# Mutations in a nanobody designed against an M67 family metallopeptidase

Target, a bacterial M67 family metallopeptidase: MKVRISRGILEQIMSEAAADGNEVCGLLLGEGRRIRAIRPAANVAADPARHFELDPAVLIAAYRAARGGGARIIGHYHSHPGGVAVPSATDAACAMADGSLWLIVGGGAARLWVATGEDENARFVEALLDIL

Starting nanobody, numbered sequentially along the chain: QVQLQESGGGLVQPGGSLRLSCAASGSTSGILFMGWYRQAPGKQREQVATIYADGGTDYADSVKGRFTISRDNAKNTVYLQMNSLKPEDTAVYYCNAMTLLPSWNMRESWGQGTQVTVSS

All structures and binding outcomes were predicted computationally rather than measured.

## Tyr52Gln + Asp58Glu + Leu101Met

The predicted outcome of Tyr52Gln + Asp58Glu + Leu101Met for target engagement was a large loss relative to the starting design. In CDR2, Tyr52 had rested against target Ile60 and Arg64, which glutamine only grazed, whereas Glu58 preserved the salt bridge to Arg64. In CDR3, Met101 largely gave up leucine's contact with target Met96. Poorer packing was a likely cause, although no mutation was isolated.

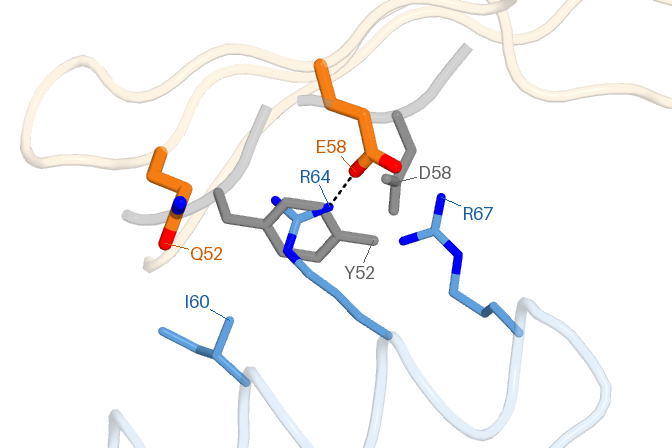
Tyr52Gln + Asp58Glu, with old side chains in gray, new ones in orange, and target Ile60, Arg64 and Arg67 in blue. In every panel, a dashed line is a polar contact in that particular model; the text follows the consensus of the predictions, so the two can differ.

## Phe33Tyr + Thr50Gln + Ser103Ile

Predicted affinity for the Phe33Tyr + Thr50Gln + Ser103Ile mutant went down. Tyr33 in CDR1 added hydrogen bonds to target Tyr63 and Arg67, but Gln50 in CDR2 lost threonine's bond to Arg67, and Ile103 in CDR3 lost a backbone hydrogen bond to target Glu53. The new bonds apparently did not compensate.

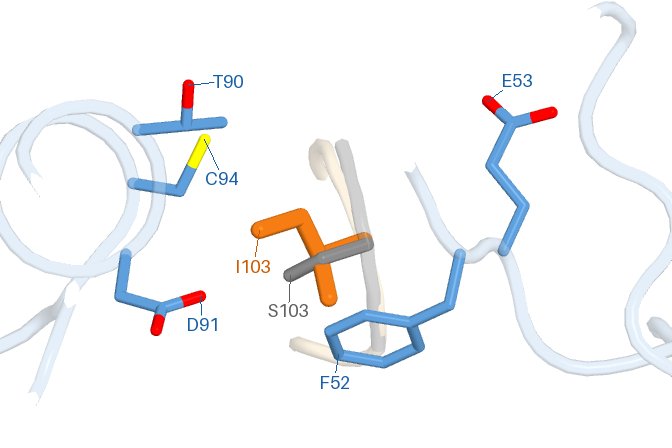
Ser103Ile with target Phe52, Glu53 and Cys94.

## Phe33Met

According to the prediction, Phe33Met made the binder about as good at holding the target as before, and it was not kept. Methionine lay against target Tyr63 as phenylalanine had, suggesting that a flexible hydrophobic chain could stand in for the ring.

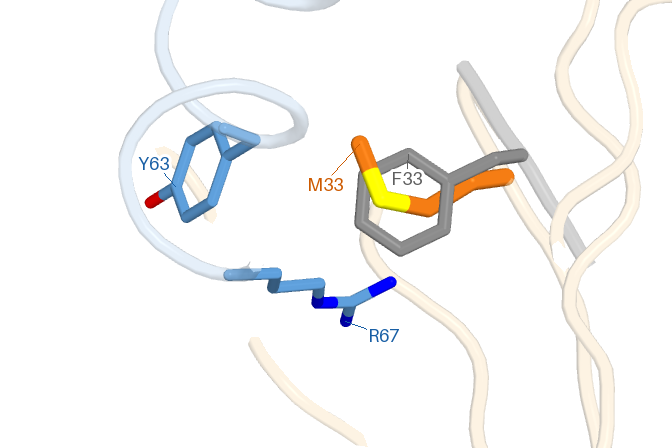
Phe33Met with target Tyr63 and Arg67.

## Met98Leu

Met98Leu registered a predicted improvement and became the running best. Both side chains at this CDR3 position contacted target Tyr63. Elsewhere, binder Trp104 gained contacts with target Phe52, Leu59 and Ile73, while the hydrogen bonds from binder Tyr37 to target Arg67 and from binder Ser103 to target Leu54 disappeared. The branched, less flexible leucine may have helped seat the loop.

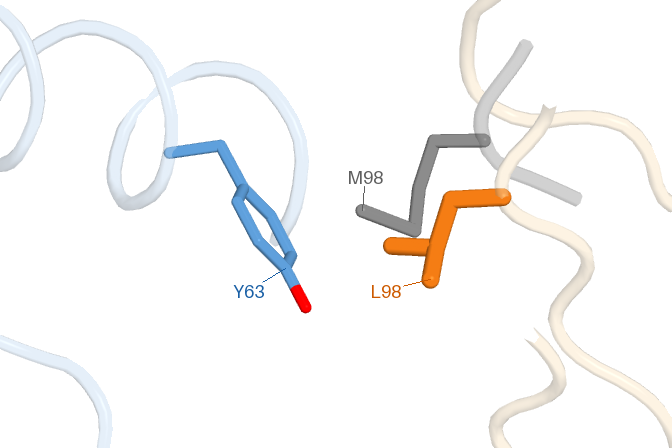
Met98Leu with target Tyr63.

## Leu32Gln + Phe33Trp + Asp58Glu

Given Leu32Gln + Phe33Trp + Asp58Glu, modelled binding dropped. In CDR1, polar Gln32 touched target Ile60 instead of Pro56 and Leu59, and the larger Trp33 extended to target Arg64. Glu58 kept its salt bridge, but binder Tyr52 left Ile60 and binder Thr57 lost its backbone hydrogen bond to Arg64, suggesting that CDR2 fitted less well.

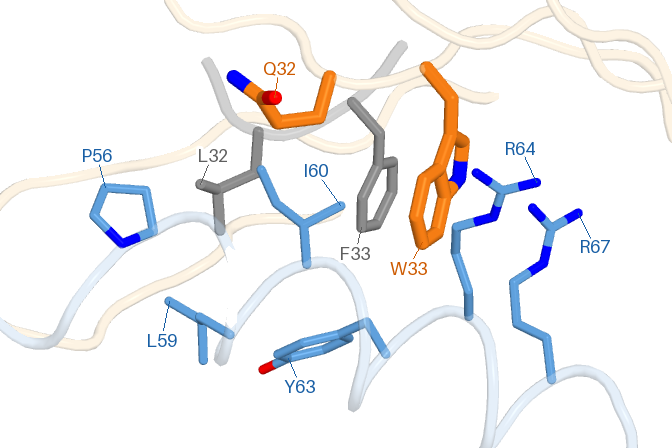
Leu32Gln + Phe33Trp with target Pro56, Leu59, Ile60, Tyr63, Arg64 and Arg67.

## Ser103Arg

For Ser103Arg, the computed outcome was a loss of target engagement. Arginine formed a salt bridge with target Asp91 and retained contact with target Phe52 and Cys94. However, the neighbouring binder Trp104 lost its packing against target Leu27, Phe52 and Leu59. The long side chain may have gained its charge pair at the expense of the tryptophan's fit.

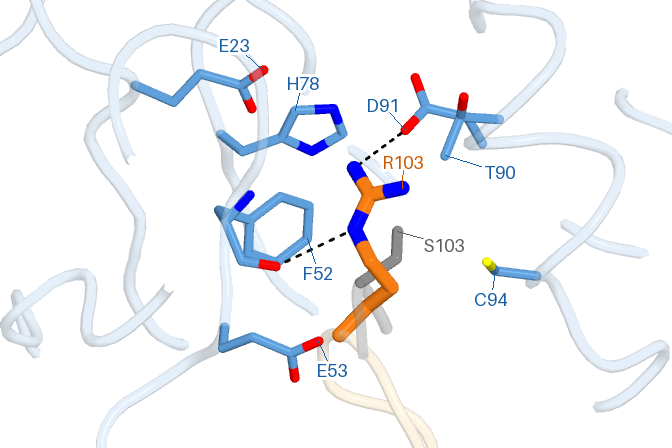
Ser103Arg with target Phe52, Glu53, Asp91 and Cys94.

## Thr50Lys + Gly56Asp + Asn105Leu

Predicted affinity for the Thr50Lys + Gly56Asp + Asn105Leu mutant fell sharply. Previously, Thr50 had hydrogen-bonded to target Arg67, Gly56 in CDR2 had skimmed target Arg64, and Asn105 in CDR3 had bonded to the backbone of target Cys94. The mutant could not be placed reliably, so its contacts were unknown. Lysine might have been repelled by Arg67, and a leucine side chain could not replace asparagine's hydrogen bond.

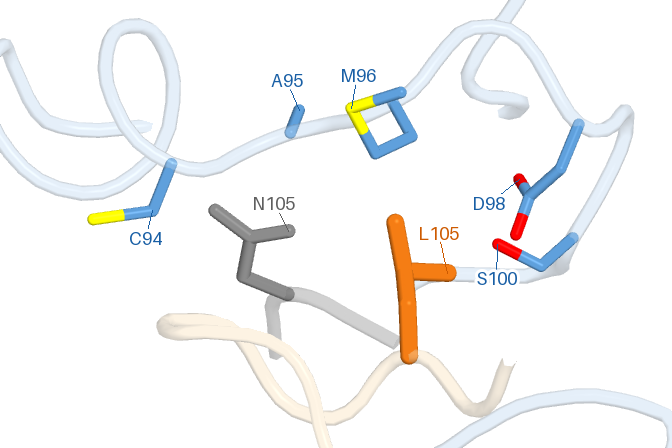
Asn105Leu with target Cys94, Ala95 and Met96.

## Leu32Phe + Ala53Leu

Leu32Phe + Ala53Leu was predicted to make the binder far worse at holding the target. Phe32 contacted target Leu59, Ile60 and Tyr63 but no longer Pro56, while Leu53 in CDR2, like alanine, scarcely reached Ile60. Binder Tyr52 lost a hydrogen bond to target Arg67 as framework Tyr37 gained one. These exchanges did not explain so large a decline.

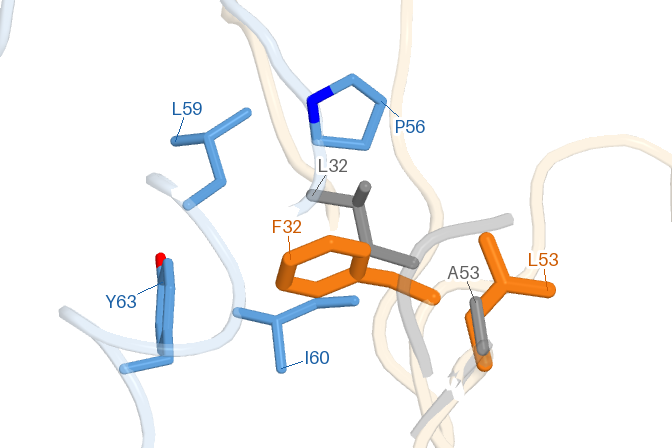
Leu32Phe + Ala53Leu with target Pro56, Leu59, Ile60 and Tyr63.

## Ala53Ser + Gly56Asn + Met106Arg

Ala53Ser + Gly56Asn + Met106Arg gave a computed improvement on the running best, and all three mutations were carried forward. Asn56 lay against target Arg64 and hydrogen-bonded to it, where glycine had made little contact. In CDR3, Arg106 replaced methionine's packing against target Tyr63 with a hydrogen bond and added a salt bridge to target Asp98. Ser53 remained peripheral. The new polar interactions plausibly helped, although their contributions were not separated.

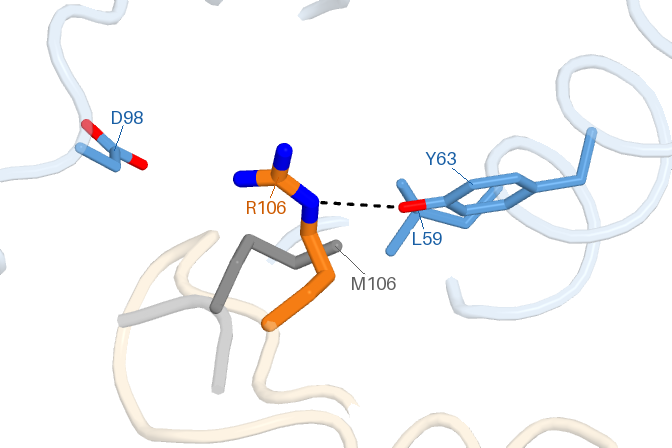
Met106Arg with target Leu59, Tyr63 and Asp98.

## Leu32Arg + Phe33Tyr

With Leu32Arg + Phe33Tyr, expected binding dropped steeply. Leu32 and Phe33 had covered the target's helical stretch from Pro56 to Arg67. The mutant shifted on the target, bringing Arg32 to target Ala93 and Tyr33 to target Thr90, and separating binder Asn56 from target Arg64. A charged residue was probably ill suited to the nonpolar patch that leucine had occupied.

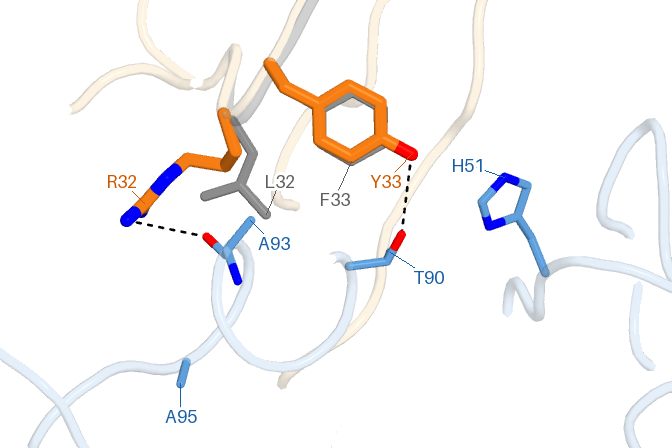
Leu32Arg + Phe33Tyr with target Thr90 and Ala93, the old binder superimposed on the new pose.

## Asp58Phe + Asn105Gly

The predicted outcome of Asp58Phe + Asn105Gly was weaker engagement. Phe58 forfeited the salt bridge to target Arg64 and found no lasting contact in exchange. Gly105, lacking a side chain, lost both the hydrogen bond to the backbone of target Cys94 and the packing against target Met96. Either mutation could have been responsible.

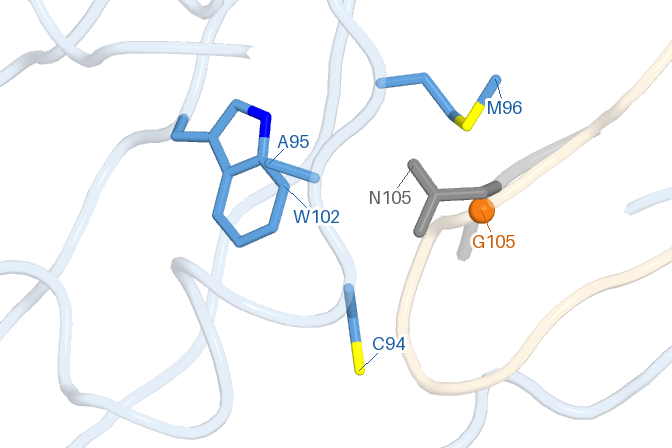
Asn105Gly with target Cys94, Ala95, Met96 and Trp102.

## Ser103Gly + Trp104Phe + Arg107Lys

Computed affinity for the CDR3 mutant Ser103Gly + Trp104Phe + Arg107Lys went down. Phe104 still contacted target Leu27, Leu54, Gly75 and His76, but lost tryptophan's hydrogen bond to His76 and its reach to target Ile73, Ser100 and Trp102. The smaller ring probably filled this pocket less well. However, Gly103 also loosened contact with target Phe52, and Lys107 lost a salt bridge to target Glu120, so the cause was not isolated.

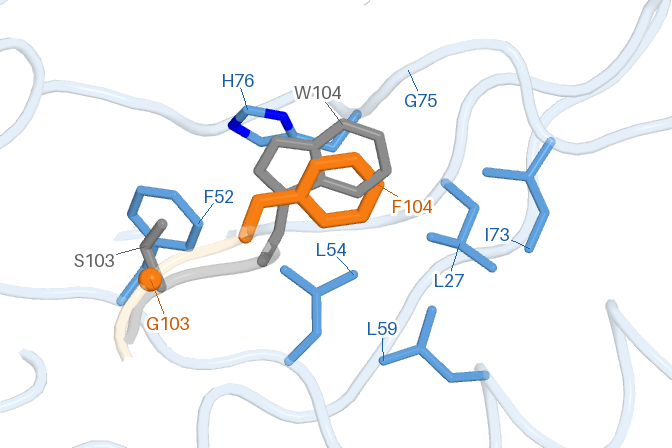
Ser103Gly + Trp104Phe with target Leu27, Phe52, Leu54, Ile73 and His76.

## Asp54Ser

According to the prediction, Asp54Ser made the binder worse at holding the target. Asp54 in CDR2 had leaned on target Ile60, whereas the shorter serine made no persistent contact. Binder Asn56 and Thr57 also lost their hydrogen bonds to target Arg64, suggesting that aspartate helped position the loop.

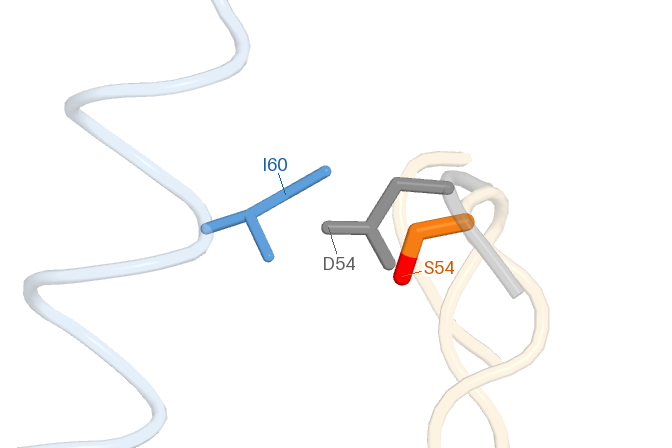
Asp54Ser with target Ile60.

## Tyr52Thr + Asp54Trp

Tyr52Thr + Asp54Trp registered a large predicted regression from the running best. Both original residues had contacted target Ile60, and Tyr52 had also lain along target Arg64 and hydrogen-bonded to target Arg67. No dependable arrangement emerged for the mutant. Removing the tyrosine ring while adding bulk nearby may have spoiled the fit of CDR2.

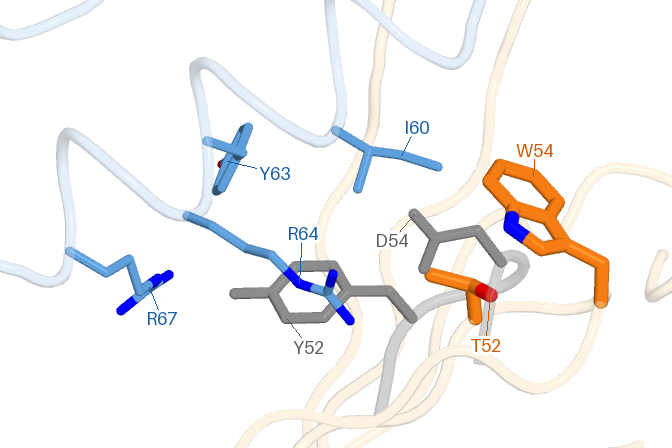
Tyr52Thr + Asp54Trp with target Ile60, Tyr63, Arg64 and Arg67.

## Phe33Met + Thr50Trp

Given Phe33Met + Thr50Trp, modelled binding rose, and this mutant became the running best. Thr50 by then hardly reached target Arg67, whereas Trp50 packed against it, and framework Gln47 gained packing and a hydrogen bond there. Met33 kept contact with target Tyr63 but left Arg67. A broad aromatic face suits arginine's flat, charged end, and methionine, neutral alone in an earlier background, may have made room for it. Thr50Trp was not tested separately.

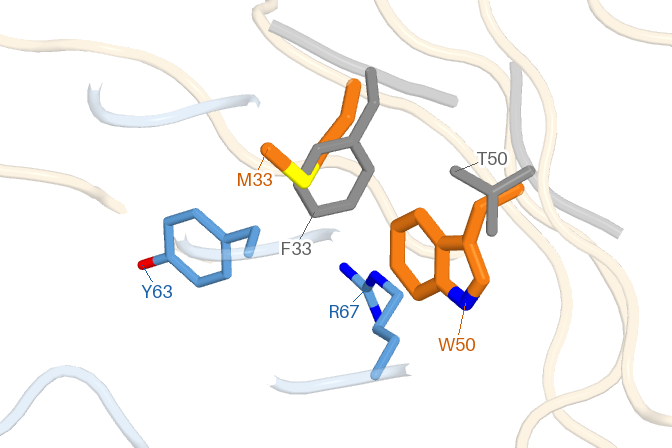
Phe33Met + Thr50Trp with target Tyr63 and Arg67.

## Tyr52Trp + Arg107Ile

For Tyr52Trp + Arg107Ile, the predicted outcome was a large loss of engagement. Trp52 kept contact with target Ile60 and Arg64 but lacked tyrosine's hydrogen bond to target Arg67. It also reached target Tyr63, which binder Met33 no longer contacted, suggesting crowding. Ile107 lay more closely against target Met96 than arginine had, but its own effect was unresolved.

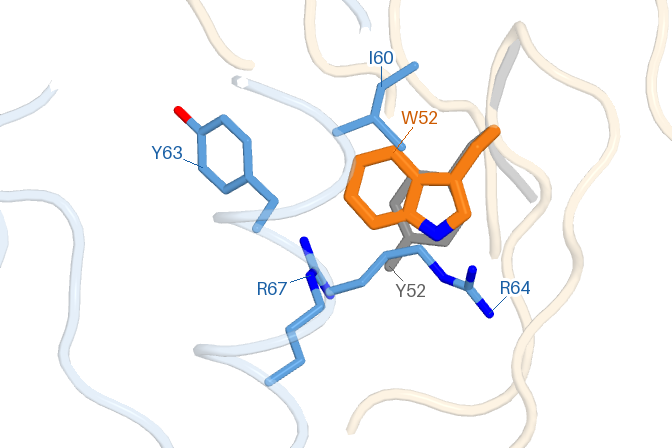
Tyr52Trp with target Ile60, Tyr63, Arg64 and Arg67.

## Leu32Tyr + Ser53Asn + Pro102Ser

Predicted affinity for the Leu32Tyr + Ser53Asn + Pro102Ser mutant fell markedly. Tyr32 traded target Leu59 for Pro56, Asn53 made no stable contact, and Ser102 in CDR3 stayed marginal, like proline. Binder Asp54 left target Ile60, and binder Asn56 and Thr57 lost their hydrogen bonds to target Arg64. Added bulk may have displaced CDR2, and removing proline may have loosened CDR3.

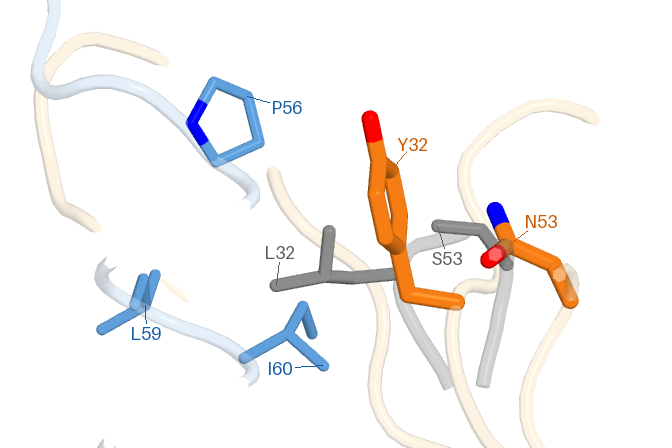
Leu32Tyr + Ser53Asn with target Pro56, Leu59 and Ile60.

## Phe33Met + Thr50Trp + Ala53Ser + Gly56Asn + Met98Leu + Met106Arg

The best design overall carried these six mutations. Its interface was confidently modelled, and its predicted binding far exceeded that of the starting nanobody.

Final sequence: QVQLQESGGGLVQPGGSLRLSCAASGSTSGILMMGWYRQAPGKQREQVAWIYSDGNTDYADSVKGRFTISRDNAKNTVYLQMNSLKPEDTAVYYCNALTLLPSWNRRESWGQGTQVTVSS

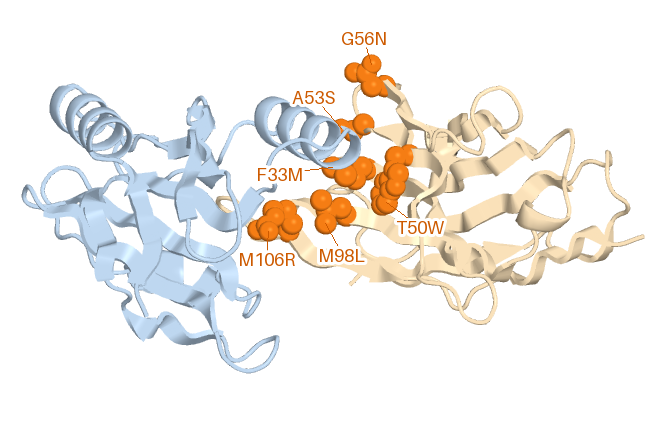
The final complex, with the target in pale blue, the binder in pale orange and side chains that differ from the start as orange spheres.

Along the target helix bearing Ile60, Tyr63, Arg64 and Arg67, the predictions favored medium-sized hydrophobic residues at binder positions 32, 33 and 98, together with aromatic Trp50 and Tyr52. They also favored a polar CDR2, with Asp54 against Ile60, and Asn56, the Thr57 backbone and acidic Asp58 engaging Arg64.

In CDR3, the favored design placed Trp104 in the pocket around target Leu27, Leu54 and His76, flanked by small Ser103 and polar Asn105, which both hydrogen-bonded to the target backbone. Binder Arg106 supplied a positive partner for target Asp98.

Single mutations argued against arginine at binder position 103 and serine at 54. Every mutant replacing binder Leu32, Tyr52, Asp58, Trp104 or Asn105 also fared worse, although always alongside other mutations. Overall, the predictions favored adding contacts around these residues while avoiding bulk or charge that disturbed the tryptophan's pocket or the bonds to target Arg64.